# A minibinder against a cyanobacterial GAF domain

The target was a GAF domain-containing protein from Cyanophyceae.

Target sequence: MVNSVSTDISMPHPDFAAALSCVCQAINWDYGEVWIPNPETTLLELSPFWYCHPNRSSDRLDALEKFRACSEQFVLSIDQGLPGRIWRSRQPEWVNDVATQPEDYFLRNQIAKAFNVKAGFGFPVVYDQASIGILVFFTDYACEEDHCLVQVAIAAATTYRA

Starting design: MAIIIIRIRFSPELNKWILRVYLLKESGEEELLFAYVFKRNPTDRIVNAFHEVGQVHDPNARLRVER

Co-folded model of the target and the binder:
């Protein structure tokens, strides 16, 4: 058996709250959340970290809070849904409109439809070659993948400590 | 007037809570709209948010919850 030379003495405590706020503000998207992988159980749990862009109407913020409420207590398997696929692939992924996807592609499709959650994408936060969080962002309009926007988001999430 | 029925049941097989949302039509016919599986018993706040999700299918439907 090949011994891994990576030593997980102590994972840094990533500031997910700062990462979410930096990304949402940098790309002007509505909402961000973090999923925490557990490789021992192969489960992905929605963490308590989430963010709504503050420069939105009260009706929009109310809708996003309800989207969050419906999302709480979700647990995904690896490769399940958008966050689960990102955990498997370790690559960013974009969905033009999550509300129009079948449930097995985006489990929260009905919730997204109700609260006007449309384009979405995410990417992993990696430490010592392991994903320690899967960040997922949504906005209120459908759009095709913007690779530059994704790179801005990744940069914003990784430079918040500077 | 149509009614949105939300049924919440614990599944021992899954060790999870199942929330099912139905549209009960005036004819008496029930149509399953969608279902979600939860780690814990959904709170009243969560159930009320799912009433709004169900109203996508009939905006004026009243809510009935069966636990």
């Amino acid at each position: 058996m090949v011994n891994s030379v990576s030593t997980d003495i102590s994972m840094p405590h990533p500031d997910f709250a700062a990462a979410l706020s930096c990304v949402c503000q940098a790309i002007n998207w509505d909402y961000g959340e973090v999923w925490i992988p557990n490789p021992e159980t192969t489960l992905l749990e929605l963490s308590p970290f989430w963010y709504c862009h503050p420069n939105r109407s009260s009706d929009r913020l109310d809708a996003l809070e309800k989207f969050r409420a419906c999302s709480e207590q979700f647990v995904l398997s690896i490769d399940q849904g958008l966050p689960g696929r990102i955990w498997r692939s370790r690559q960013p992924e974009w969905v033009n409109d999550v509300a129009t996807q079948p449930e097995d592609y985006f489990l929260r499709n009905q919730i997204a439809k109700a609260f006007n959650v449309k384009a979405g994408f995410g990417f992993p936060v990696v430490y010592d070659q392991a994903s320690i969080g899967i960040l997922v962002f949504f906005t209120d309009y459908a759009c095709e993948e913007d690779h530059c926007l994704v790179q801005v988001a990744i940069a914003a999430a990784t430079t918040y400590r500077a | 007037m149509a009614i949105i029925i939300i049924r919440i049941r614990f599944s021992p097989e899954l060790n999870k809570w199942i929330l099912r949302v139905y549209l009960l039509k005036e004819s008496g016919e029930e149509e399953l709209l969608f279902a979600y599986v939860f780690k814990r018993n959904p709170t009243d706040r969560i159930v009320n948010a799912f009433h709004e999700v169900g109203q996508v299918h009939d905006p004026n439907a009243r809510l009935r919850v069966e636990r």

All structures and changes in binding described here were computed, and none was checked by experiment.

## The third strand and the loop after it

The first variant, K39R+R40E, ranked worse than the starting design, which served as the reference. In the binder's loop, K39 had formed a salt bridge with target E45 and rested against target V75. Arginine kept the V75 contact but lost the bridge, despite having the same charge. Binder position 40 only grazed target Q73 before and after. Either the lost bridge or the charge reversal at 40 may have been the cost.

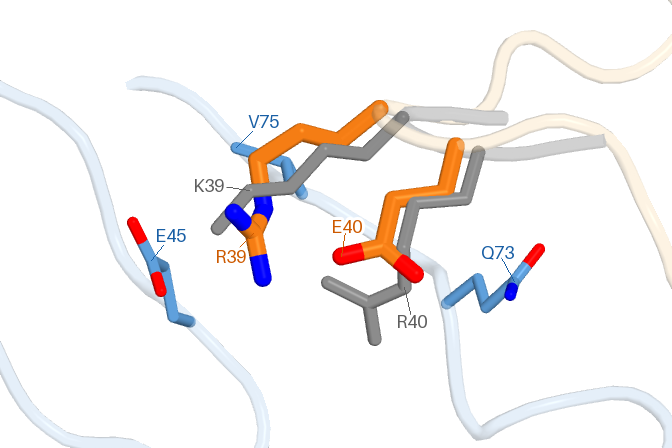
K39R+R40E near target E45, Q73 and V75, with old side chains gray, new ones orange and target residues blue. The close-ups each come from a single predicted structure, whose polar contacts are dashed; the text goes by what most predictions agree on, which may be fewer bonds.

Y36T+N41E was computed to be strongly unfavorable. Y36, on the binder's third strand, had lain against target F74 and I111 and hydrogen bonded to the backbone of target L107 and Q110, whereas binder N41 hardly reached the target. The variant could not be placed reliably, so its contacts were unknown, but threonine was probably too short to do the tyrosine's work.

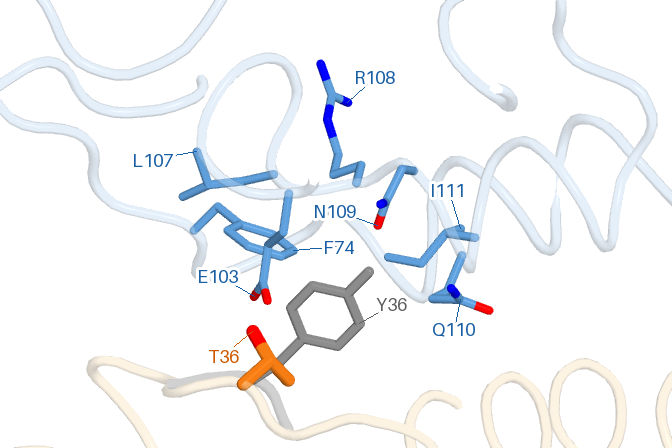
Y36T, laid onto the reference pose, beside target F74, L107, Q110 and I111.

## The middle of the helix and the strand's aromatic residues

With R40H+V53W, computed binding went down sharply, and no dependable complex emerged. R40 had been peripheral, but V53, on the binder's helix, sat among target Q110, I111, A114 and F115. A site that closely surrounded a valine plausibly had no room for an indole ring.

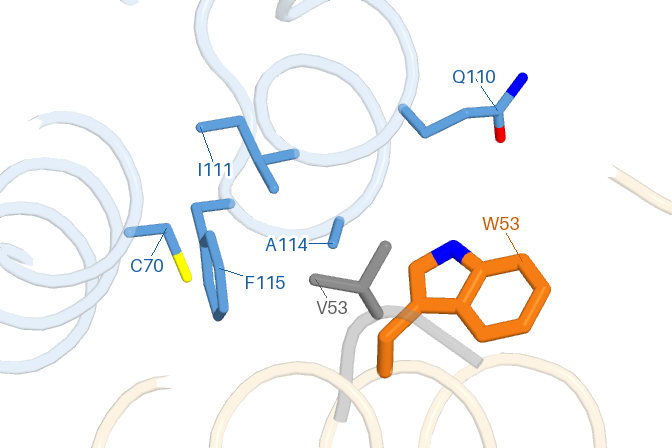
V53W among target C70, Q110, I111, A114 and F115.

F34G+Y36H ranked far worse and also left the binding mode uncertain. Binder F34 had leaned on target Q110. Glycine removed that ring and is a poor strand former, while histidine at 36, although aromatic and able to hydrogen bond, has less reach than tyrosine. Either could have unsettled the strand's hold.

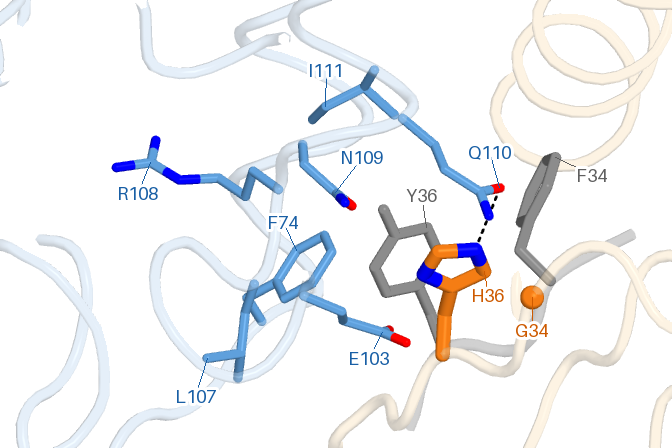
F34G+Y36H facing target F74, L107, Q110 and I111.

Y36Q+K39W was predicted to be very harmful. Glutamine offered hydrogen bonding but no ring to lay against target F74, and tryptophan could not replace the lysine's salt bridge to target E45. With no trustworthy model of the complex, these explanations remained chemical inferences.

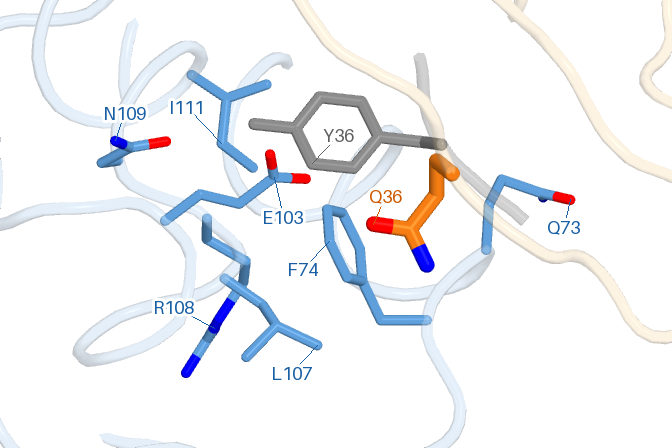
Y36Q near target F74, L107, N109 and I111.

F34Y+Y36W kept both strand positions aromatic, and computed binding fell steeply. The variant's position on the target was again unresolved. Tryptophan is broader than tyrosine and carries its hydrogen bond donor elsewhere, so it may have missed the backbone of target L107 and Q110. An effect of the added hydroxyl at 34 could not be excluded.

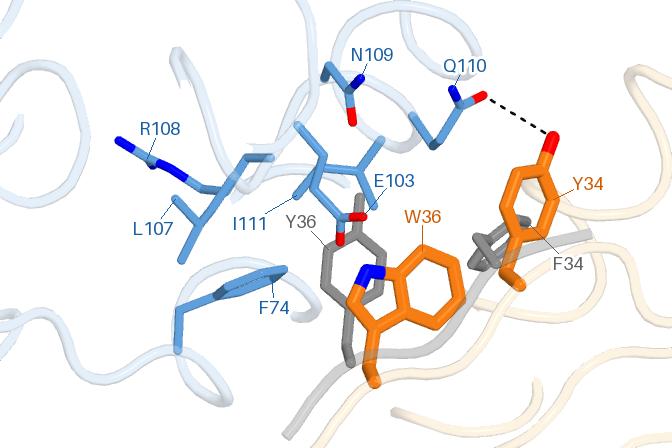
F34Y+Y36W alongside target F74, L107, Q110 and I111.

Y36V+K39F ranked worse, though by less than the other variants at 36 so far, and gave no convincing placement. Valine suits a strand, but its side chain cannot make the tyrosine's hydrogen bonds, and phenylalanine removed the charge that had paired with target E45. Why the penalty was milder was unclear.

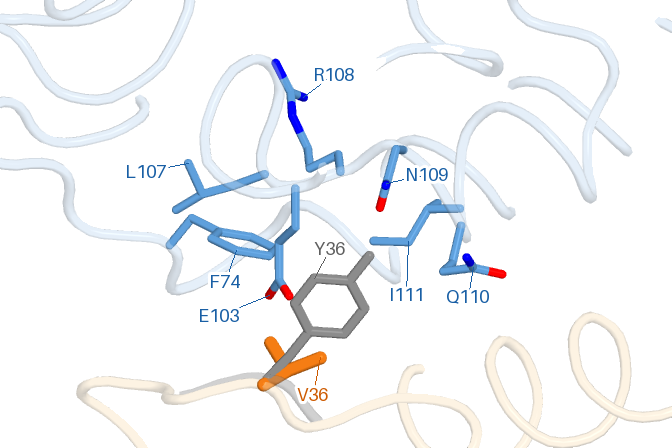
Y36V, superimposed on the reference pose, near target F74, L107, Q110 and I111.

## The strand and loop along target Q73 and F74

F38L+N41D was computed to be strongly favorable and became the reference. At the end of the binder's strand, leucine lay against target Q73 and F74 just as phenylalanine had, while D41 made no lasting contact. The neighbors shifted: binder K39 left target E45 and V75 for Q73, and binder Y36 lost its contact with target I111. The E45 salt bridge was therefore dispensable in this setting.

The smaller leucine may have let the strand seat more comfortably, or aspartate may have steadied the loop. The contacts alone did not account for a gain this large.

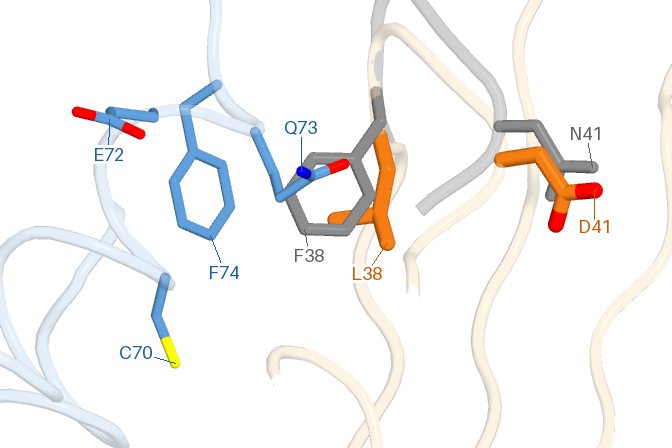
F38L+N41D beside target C70, E72, Q73 and F74.

Against this new reference, Y36K+R40A ranked much worse. The binder's tyrosine had been contacting target F74, L107 and Q110, with hydrogen bonds to N109 and the backbone of L107 and Q110. Lysine kept the F74 contact and the L107 bond and added a salt bridge to target E103, while the backbone of binder A40 bonded to target Q73.

The other tyrosine contacts vanished, however, and binder L38 and F50 came away from target F74 and I111, respectively. The new polar interactions apparently could not make up for a looser fit.

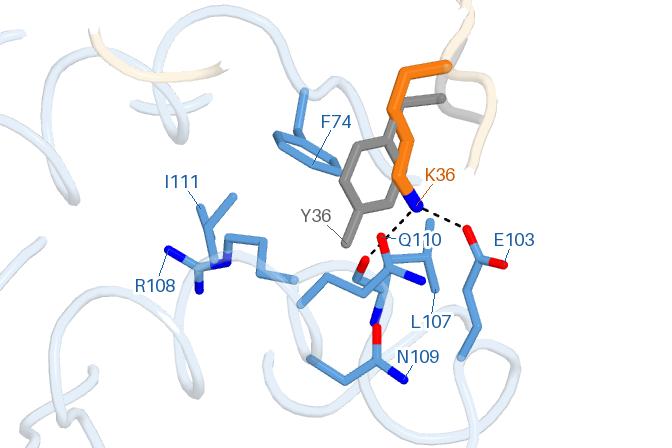
Y36K among target F74, E103, L107, N109 and Q110.

F34A+L38F was predicted to be highly unfavorable, with no reliable binding geometry. Alanine removed the binder ring that had covered target Q110, and position 38 returned to its original phenylalanine beside target Q73 and F74. The result was consistent with a preference for leucine there, but truncating F34 could equally have explained it.

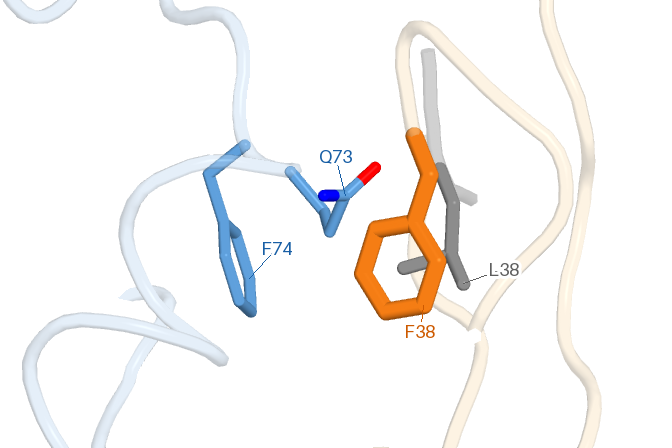
L38F next to target Q73 and F74.

Computed binding dropped a long way with Y36M+R40W. Methionine still touched target F74 but made none of the tyrosine's hydrogen bonds, and binder L38 lost its own contact with F74. Binder W40 settled against target Q73 and binder K39 regained target V75, to no net benefit. Hydrophobic contact alone seemed insufficient at position 36.

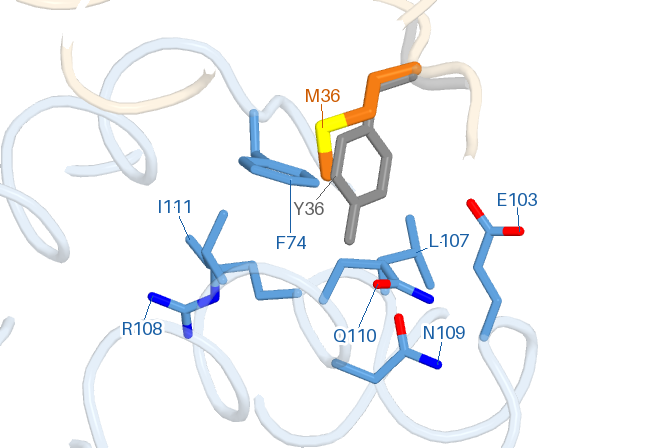
Y36M near target F74, L107, N109 and Q110.

L38G+R40I was predicted to do substantial harm. Glycine gave up the leucine's packing on target Q73 and F74, and the surrounding contacts rearranged. The backbones of binder I40 and L33 bonded to target Q73 and Q110, respectively, and binder P42 and R45 also picked up contacts. Binder Y36, though unmutated, lost its hydrogen bonds to target L107, N109 and Q110. This suggested that a side chain at 38 helped hold the tyrosine in position.

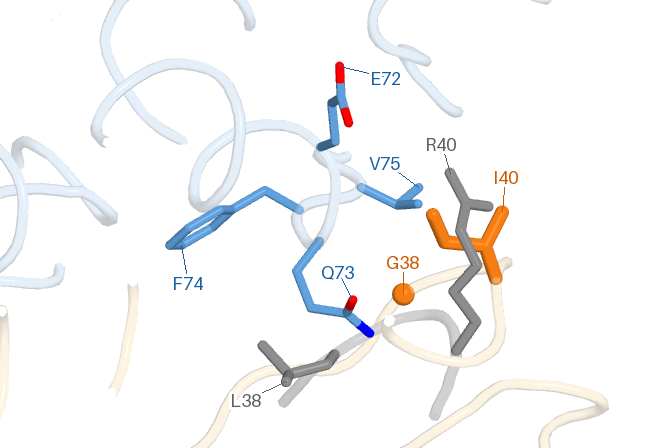
L38G+R40I along target E72, Q73, F74 and V75.

The loop variant K39N+P42H ranked far below the reference and could not be positioned with any certainty. Binder K39 had rested on target Q73 and shared a backbone hydrogen bond with it, while binder P42 only brushed that residue. Asparagine could in principle keep a backbone bond, so the loss of proline's restraint on the loop was a plausible cause.

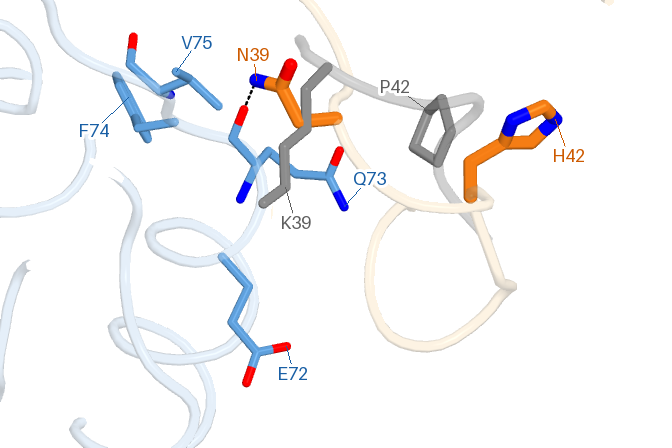
K39N+P42H near target E72, Q73, F74 and V75.

## The helix face

For E52W+V53Y, the computed effect was severely unfavorable, and the model gave no clear docking position. Binder E52 had lain against target K66 and F115 and formed a salt bridge with K66, which tryptophan could not do. Tyrosine, like tryptophan before it, was probably too bulky for the site that binder V53 occupied among target I111, A114 and F115.

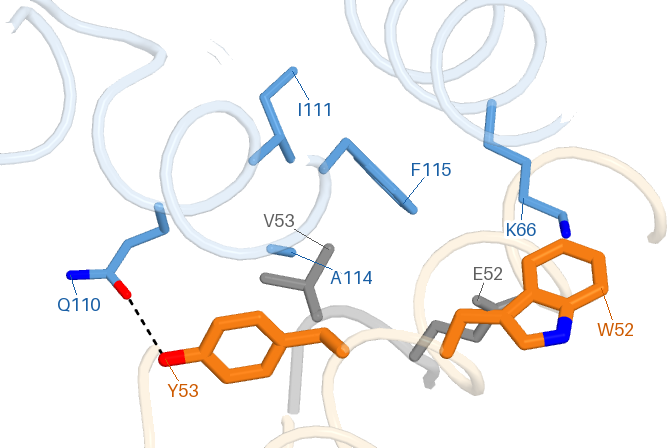
E52W+V53Y facing target K66, Q110, I111, A114 and F115.

K16R+A49L was predicted to be helpful and was carried forward as the reference. On the binder's helix, A49 had scarcely reached target K66, C70 and F115, whereas leucine packed against K66 and C70. R16, on the binder's second strand, stayed at the fringe, near target L43 and V75. Binder V56 also made contact with target K113, and binder K39 shifted its packing from target Q73 to V75.

Filling the gap at 49 was the likelier source of the gain, since leucine suits both a helix and the nonpolar surfaces of cysteine and a lysine stem. Neither mutation was tested alone, though.

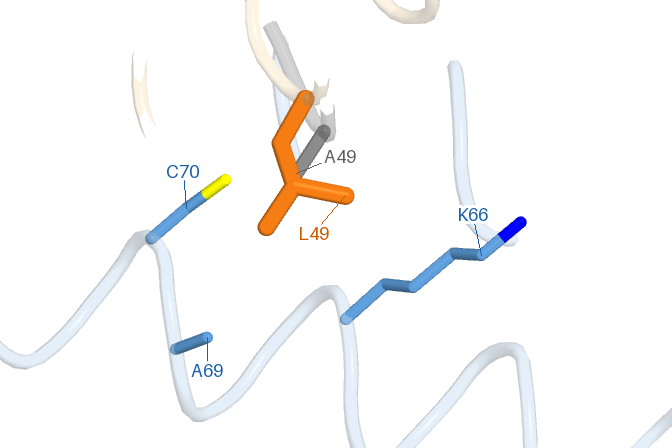
A49L beside target K66, A69 and C70.

## The loop and strand, from target E72 to Q110

K39N+R40K was predicted to be harmless, ranking about level with the reference, and was not adopted. Binder N39 kept both the backbone hydrogen bond to target Q73 and the contact with target V75. K40 lost the arginine's hydrogen bond to the backbone of target E72 at no evident cost. This tolerance of asparagine pointed toward P42H as the problem in K39N+P42H, although the reference had changed in between.

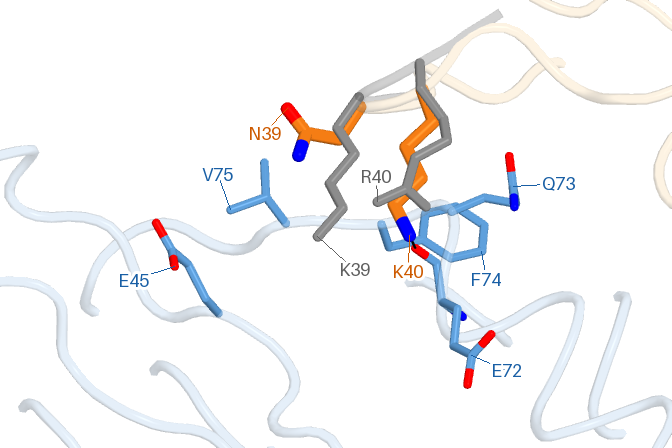
K39N+R40K near target E45, E72, Q73, F74 and V75.

With F34H+R40L, computed binding went down. Histidine still lay against target Q110, while leucine gave up the bond to target E72. Binder F50 gained contact with target F74, but binder Y36 lost its packing on target E103 and its hydrogen bonds to target L107 and N109. Since the E72 bond had just appeared expendable, the disturbed tyrosine seemed the better explanation, though either mutation could have moved it.

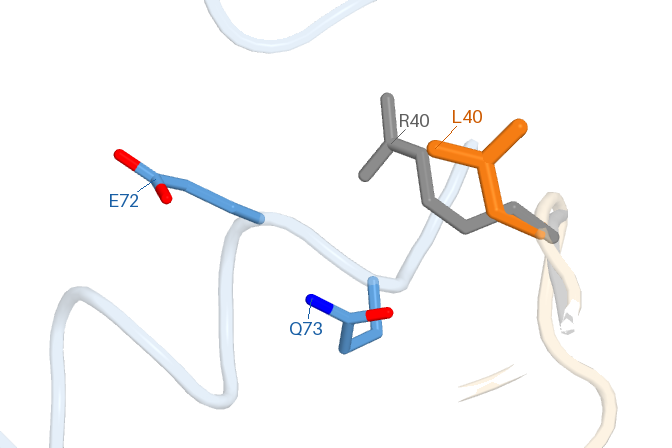
R40L next to target E72 and Q73.

## What the target wants from a binder

The best design carried K16R+F38L+N41D+A49L. It ranked far better than the start, and its interface was predicted with confidence.

Final design: MAIIIIRIRFSPELNRWILRVYLLKESGEEELLFAYVLKRDPTDRIVNLFHEVGQVHDPNARLRVER

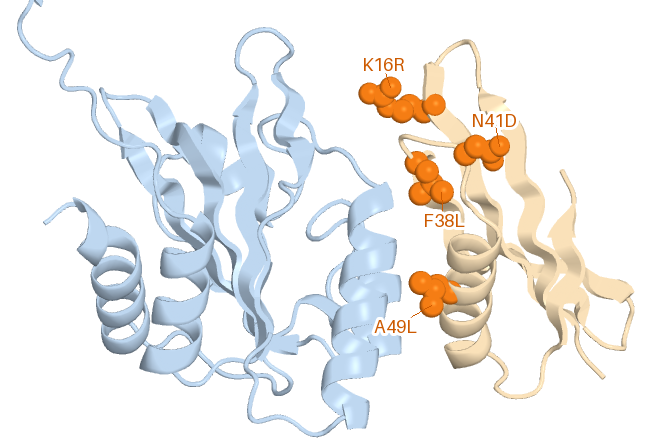
The final complex, with the target pale blue, the binder pale orange and side chains that differ from the start as orange spheres.

On the binder's strand, the predictions favored tyrosine at 36, with its ring against target F74 and hydrogen bonds to target L107, N109 and Q110. Every variant that replaced it ranked worse, although each carried a second mutation. They also favored phenylalanine at 34 over target Q110, and leucine at 38 against target Q73 and F74, the latter introduced together with aspartate at 41.

On the helix, the favored arrangement was hydrophobic side chains sized to the available space: leucine at 49 against target K66 and C70, and a compact valine at 53 among target I111, A114 and F115. Binder E52 supplied a salt bridge to target K66. Binder I46, F50 and V56 completed this face but were never varied.

The loop was more permissive, accepting asparagine at 39 with lysine at 40 while the backbone bond to target Q73 persisted. The predictions argued against large aromatics at 52 and 53, against stripping the side chains from 34 or 38, and, more tentatively, against replacing P42. Above all, they disfavored trading the hydrogen bonds of binder Y36 for new contacts at the rim of the interface.